Designing a minibinder for a Bacteroidota deaminase domain protein

The target is a CMP/dCMP-type deaminase domain-containing protein from Bacteroidota.

Target sequence: MDKHQRFLNAAFEISTTVLPVTKQGARLAALIVYKGKVLSVGTNRKKSHPFQNRYRKNDSAIYLHAETDAIKKALREKDDLSKCTLYIARARGSEKYGFNPGLARPCVGCMRAIVDFGIRKVFYTTNEIGVYEEL

Starting binder sequence: EEEEEEEEEEEQRRKQRLLKAMAIILVEQDNGESLLRFYRRAMREGDKEGLRKLYEQLEAAAEENRDDPELYEAYREFSEYVEELLQ

This is the structural model for those sequences.
């Protein structure tokens, strides 16, 4: 198995444990990896946070996104994230009917964070099983 | 405001340790997906007996991997989290 797919599979499985922000909301998880090792894990949360306010796409988008949560947590471990890789996964569906990957392309606000912290590579799930894209 | 931020930050560090442990196990171990799915099902159904069995499984897995500090600590972190749920 492709190493990027291995990390994305791990992020996907973690995303299935995420309680959606709304009943119809997305389940997302992000991993930051440094030298092949997991540095941090982020999830989307029903909680506002000052860090997200800096990178939100609009005034009403106040809840912490998986990728910004992962970056915030990674900064507790390492000062310089420029050699890190970010993996973002989305789970669609439910426990009852099964989970499938969904498109997890970062939004404009999270893109600013990725650039600001110099994250070198970003990979994310698509709606097609076993298919990922590089940002 | 500062006190609330400190409490949330502590809870976040606890959750980060758990999620990081799960990620390490998922990346490093062939049975990682099965363990997480079992955990998820036990939590959803309120299956305390299932969680107890999971705890024992995680403890055994930690011992099997005592020579790999990262993986050992990941299994220990996960098992300690499950143990707290059983109390």
């Amino acid at each position: 198995m492709d190493k990027h797919q291995r990390f994305l599979n791990a992020a996907f499985e973690i995303s299935t444990t995420v309680l959606p922000v709304t009943k119809q909301g997305a389940r997302l998880a992000a991993l930051i990896v440094y030298k092949g090792k997991v540095l941090s894990v982020g999830t989307n949360r029903k909680k506002s946070h000052p860090f997200q306010n800096r990178y939100r796409k609009n005034d009403s988008a106040i809840y912490l996104h998986a990728e910004t949560d992962a970056i915030k947590k990674a900064l507790r471990e390492k000062d310089d994230l420029s050699k890190c890789t970010l993996y973002i996964a989305r789970a669609r569906g439910s426990e009852k009917y099964g989970f499938n990957p969904g498109l997890a392309r970062p939004c404009v606000g999270c893109m600013r964070a990725i650039v600001d912290f110099g994250i070198r590579k970003v990979f994310y799930t698509t709606n097609e099983i076993g298919v990922y894209e590089e940002l | 405001e500062e006190e609330e931020e400190e409490e949330e930050e502590e809870e976040q560090r606890r959750k980060q340790r758990l999620l990081k442990a799960m990620a390490i196990i998922l990346v490093e171990q062939d049975n990682g997906e099965s363990l997480l799915r079992f955990y998820r099902r036990a939590m959803r159904e309120g299956d305390k007996e299932g969680l107890r069995k999971l705890y024992e499984q995680l403890e055994a897995a930690a011992e099997e991997n005592r020579d790999d500090p990262e993986l050992y600590e990941a299994y220990r972190e996960f098992s300690e989290y499950v143990e707290e749920l059983l109390q």

All structures and outcomes here are computed, so experiments might show different effects on binding.

What happens when E8K reverses a charge in the binder's first helix? Result: the modelled interaction stays about the same. Glu8 forms a salt bridge with target Lys47, whereas Lys8 finds no steady partner. Binder Arg13 also stops sitting near the like-charged target Arg76, which may offset the loss. The starting design remains the running best.

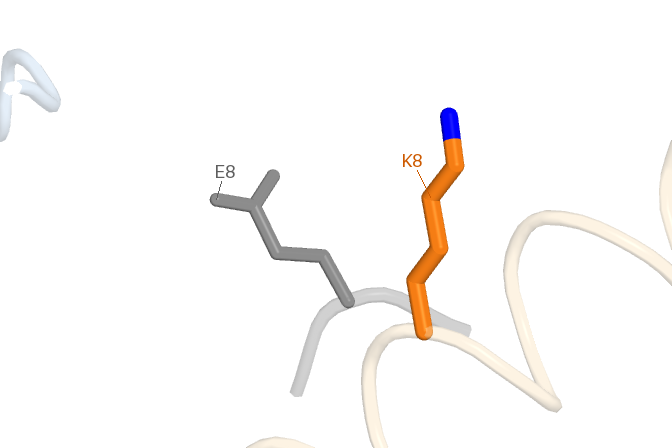
E8K, with the old side chain (gray) overlaid on the new (orange) and no target residue (blue in the close-ups) near enough to draw. Only one of the repeated predictions is pictured each time, with dashes for its possible hydrogen bonds; a bond that most other predictions lack is treated as absent in the text.

How does R44H, in the second helix, compare? Result: the modelled interaction gets stronger, and this variant becomes the running best. His44 still rests against target Glu95 but gives up the salt bridge that Arg44 makes. Binder Arg41 now pairs with Glu95, so the benefit may come from a rearrangement among neighbors.

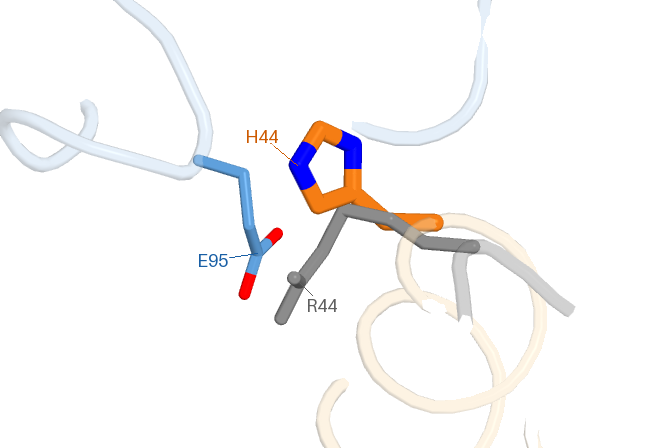
R44H beside target Glu95.

What do Q16D, E33V and L36V do together? Result: they strengthen the modelled interaction, and all three join His44 in the running best. Asp16 keeps the contact Gln16 has with target Lys73 and adds salt bridges to Lys73 and Arg76. Val33 lies against target Glu13 without the like-charge pairing of Glu33. Position 36 only grazes the target with either side chain. Better charge matching is a plausible explanation, though no single substitution can be credited.

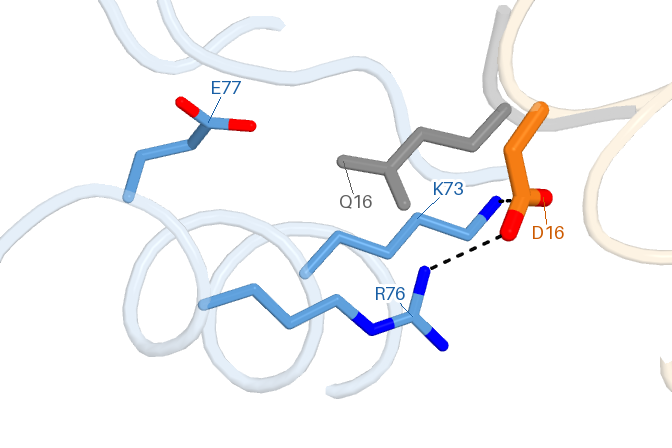
Q16D with target Lys73, Arg76 and Glu77.

Does E2G, near the start of the first helix, make a difference? Result: the modelled interaction is essentially unchanged. Neither Glu2 nor Gly2 has a steady contact with the target, and the running best stands.

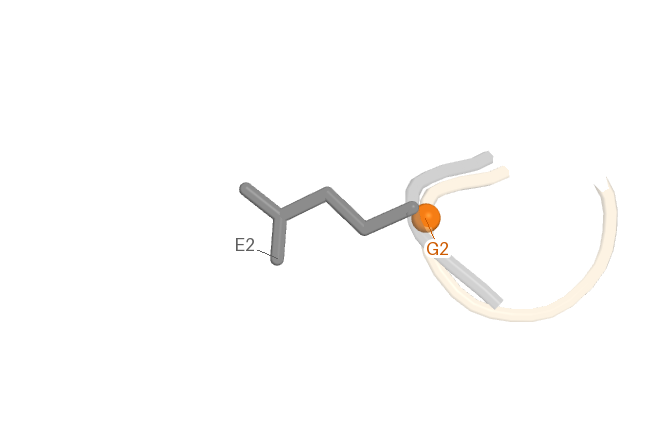
E2G, with no target residue near enough to draw.

What follows from A23G, further along that helix? Result: the modelled interaction holds about level. The methyl group of Ala23 nestles against target Leu31 and Val38, while glycine only brushes Ile14, Val38 and Val41. That small hydrophobic contact appears dispensable, but removing it brings no advantage, so Ala23 stays.

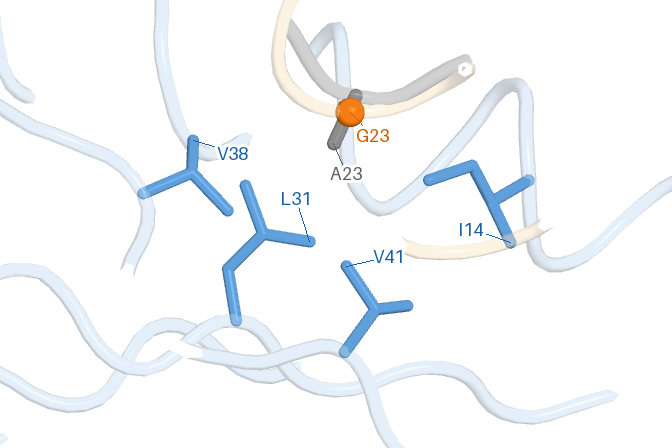
A23G among target Ile14, Leu31, Val38 and Val41.

And if A23G is combined with L19Q and M43V? Result: there is little change in the modelled interaction, and none is kept. Leu19 lies against target Val41 and Thr43; Gln19 retains Val41 and hydrogen-bonds to Lys73. Gly23 again makes only glancing contact, and position 43 of the binder has no steady partner. Elsewhere, binder Lys20 and Glu28 gain salt bridges to target Glu77 and Lys37, while binder Lys20 and Met22 lose contact with target Val38 and Ile14. Polar gains may be balancing hydrophobic losses.

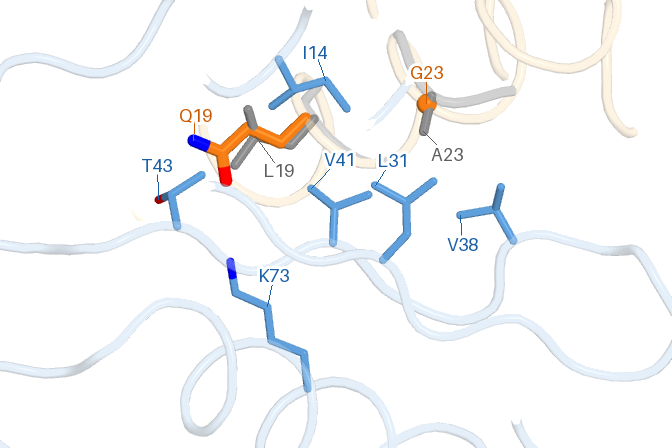
L19Q and A23G with target Ile14, Leu31, Val38, Val41, Thr43 and Lys73.

How does the combination of K15L, L19Q and H44S fare? Result: the modelled interaction is about as strong as before, so the running best stays. Binder position 15 has no steady target contact either way. Gln19 keeps target Val41 but not Thr43, and the short Ser44 hardly reaches target Glu95. Close contact from position 44 therefore seems optional, at least in this combination.

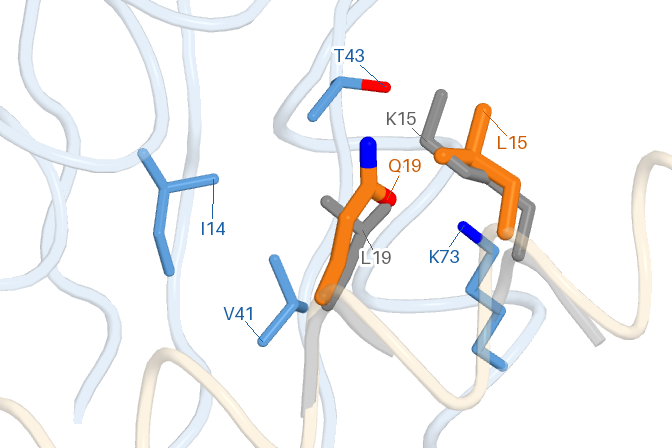
L19Q and K15L with target Ile14, Val41, Thr43 and Lys73.

What does L19Q do alone? Result: no appreciable shift appears in the modelled interaction, and Leu19 is retained. Glutamine still touches target Val41, perhaps through the nonpolar stem of its side chain, but loses Thr43. As in the other Gln19 variants, binder Met22 also loses contact with target Ile14. The site evidently tolerates an amide.

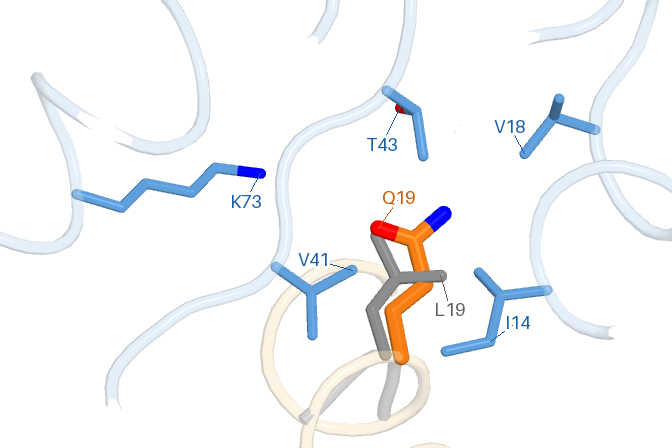
L19Q with target Ile14, Val18, Val41, Thr43 and Lys73.

What about the charge reversal E28K in the first helix? Result: the modelled interaction remains much the same. Neither Glu28 in the running best nor Lys28 engages the target steadily, which probably explains why the charge matters so little. The substitution is dropped.

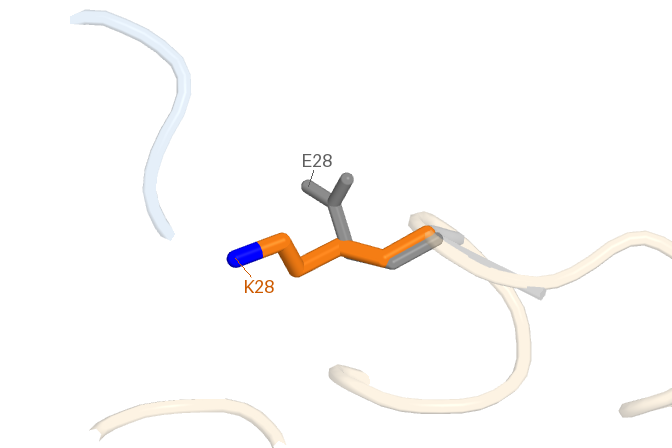
E28K, with no target residue near enough to draw.

Where do D16W, L26E and R41W lead? Result: the modelled interaction gets far weaker, and the variant is discarded. Trp16 touches target Lys73 but cannot form the salt bridges Asp16 makes with Lys73 and Arg76, and binder Arg13 again sits near the like-charged Arg76. Leu26 fits against target Ala10, Glu13 and Ile14; Glu26 loses Ile14 and puts an acid beside Glu13. Trp41 leans on target Glu95, which Arg41 only skims in the running best. The changes at 16 and 26 both look costly, but their shares cannot be separated.

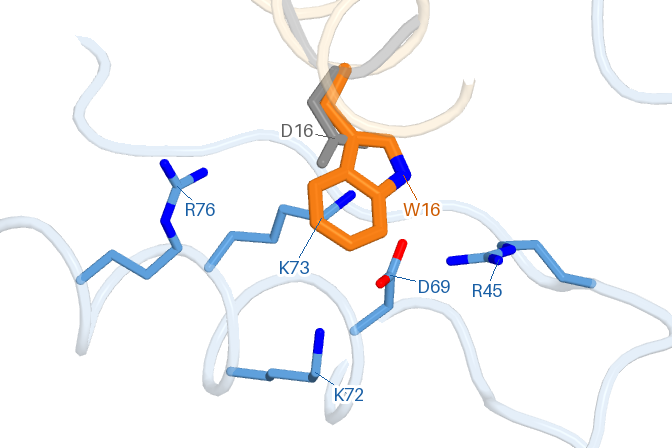
D16W with target Arg45, Asp69, Lys72, Lys73 and Arg76.

What is the effect of E8K, K20S and R40K together? Result: a weaker modelled interaction, so the running best is unchanged. Binder position 8 loses a faint contact with target Lys47. Ser20 gives up the contact with target Val38 and the hydrogen bond to the Leu39 backbone that Lys20 makes. Lys40 still reaches target Thr16 and Thr17, but lacks the arginine's contact with Phe99 and salt bridge to Glu95. Binder Asp16 also loses its bridge to target Arg76. Arginine's broad, flat guanidinium group may suit position 40 better than lysine's amine, though this variant does not isolate it.

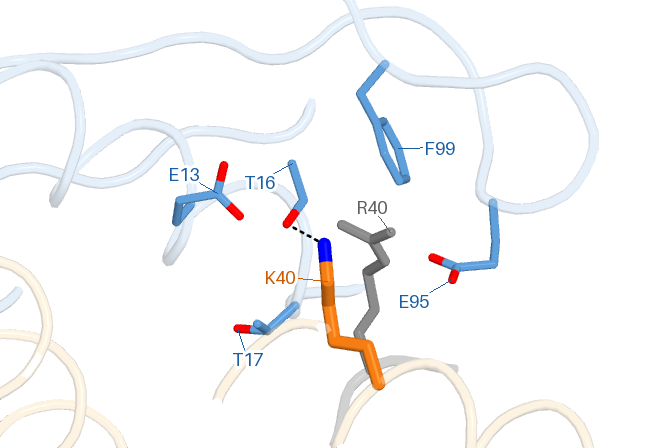
R40K with target Glu13, Thr16, Thr17, Glu95 and Phe99.

How does K20E behave by itself? Result: the modelled interaction hardly moves, and Lys20 stays. Glu20 merely grazes target Val38, Leu39 and Val41, without the backbone hydrogen bond. The contacts of Lys20 thus seem expendable, which indirectly points to R40K as the likelier cause of the previous outcome.

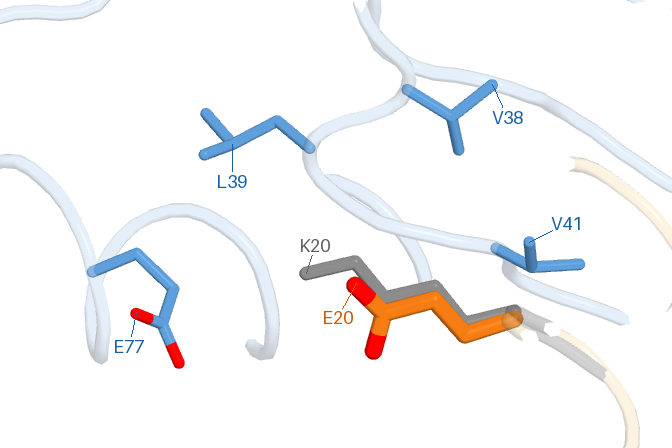
K20E with target Val38, Leu39, Val41 and Glu77.

What comes of E2G, V33L and M43V? Result: they leave the modelled interaction about where it is and are not adopted. Binder positions 2 and 43 still lack steady target contacts. Leu33 meets target Glu13 as Val33 does, suggesting room for a larger uncharged side chain.

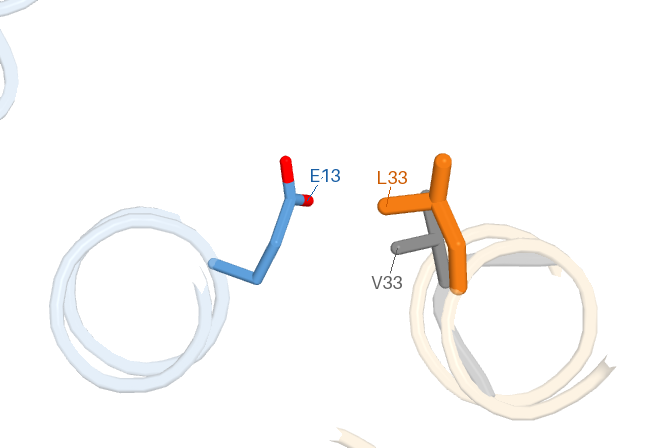
V33L beside target Glu13.

What if H44R restores the original arginine? Result: the modelled interaction is comparable, and His44 is kept. Arg44 touches target Glu95, this time without a salt bridge, and binder Val27 gains contact with target Arg6. The contacts do not explain why histidine's earlier advantage is absent here; it may depend on the surrounding sequence.

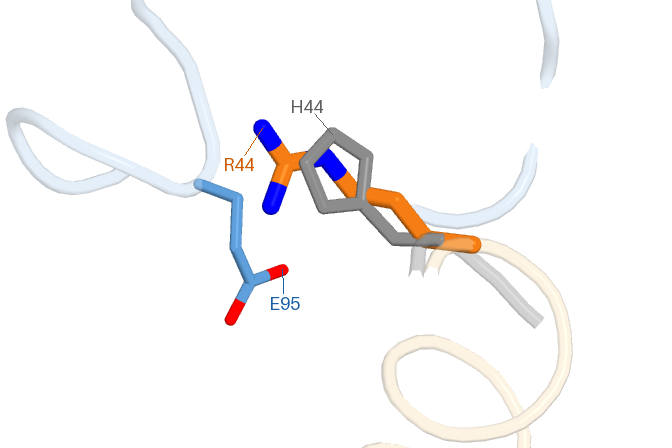
H44R beside target Glu95.

How do D16E, L26M and V33I compare as a set? Result: the modelled interaction neither strengthens nor weakens noticeably, so the running best holds. Glu16 bridges to target Arg76 and still touches Lys73, though without that salt bridge. Met26 covers target Ala10, Glu13 and Ile14 just as leucine does, and Ile33 stays against Glu13. Binder Arg37 and Arg40 gain contacts with Glu13, while binder Met22 loses target Ile14. Each substitution preserves the chemical character of its position, which likely accounts for the tolerance.

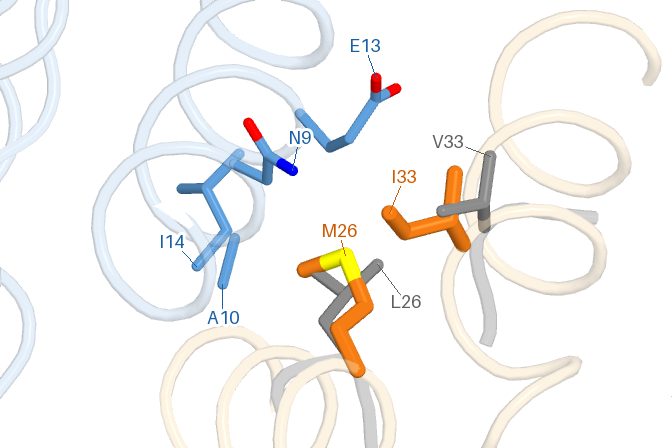
L26M and V33I with target Asn9, Ala10, Glu13 and Ile14.

What does L26N do on its own? Result: the modelled interaction gets weaker, and Leu26 is retained. The shorter, polar Asn26 touches target Ala10 but loses Glu13 and Ile14. Together with the methionine and glutamate variants, this suggests that position 26 needs a hydrophobic side chain able to reach Ile14.

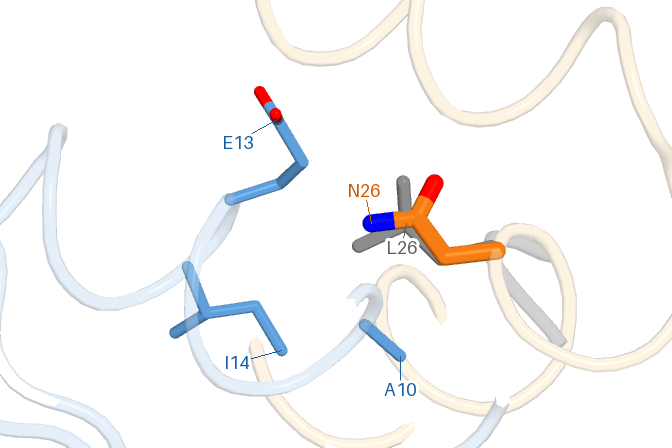
L26N with target Ala10, Glu13 and Ile14.

The best design overall carries Q16D, E33V, L36V and R44H. Its modelled interaction is far stronger than that of the starting design, and its interface is predicted with confidence.

Final binder sequence: EEEEEEEEEEEQRRKDRLLKAMAIILVEQDNGVSLVRFYRRAMHEGDKEGLRKLYEQLEAAAEENRDDPELYEAYREFSEYVEELLQ

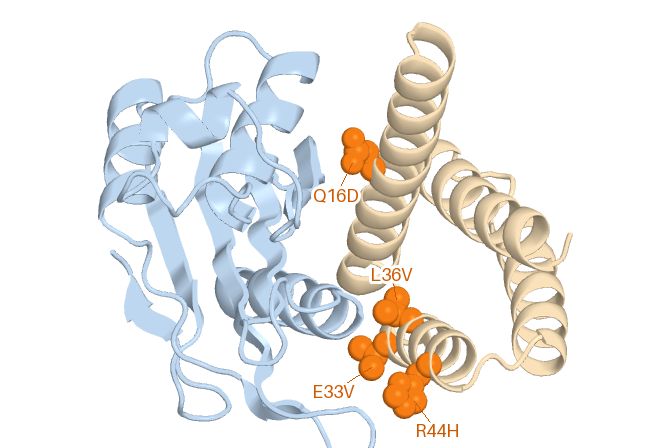
The final complex, with the target pale blue, the binder pale orange and side chains that differ from the start as orange spheres.

For this target, the predictions favor a sizeable hydrophobic residue, leucine or methionine, at binder position 26 against target Ala10, Glu13 and Ile14. This is the clearest preference, because a single substitution tests it. Combined variants also favor an acid at 16 facing target Lys73 and Arg76, an aliphatic side chain at 33 beside target Glu13, and arginine at 40 spanning target Thr16, Thr17, Glu95 and Phe99.

Binder Gln12, Val27, Arg37 and Glu70 add contacts with target Arg45, Phe7, Glu13 and Lys37, respectively, but their importance is untested. Binder positions 19, 20, 23 and 44 touch the target yet accept some change, while substitutions at 2, 15, 28 and 43 seem to matter little. The predictions argue against a polar residue at 26 and, more tentatively, against placing acids beside target Glu13, swapping the acid at 16 for tryptophan, or replacing Arg40 with lysine.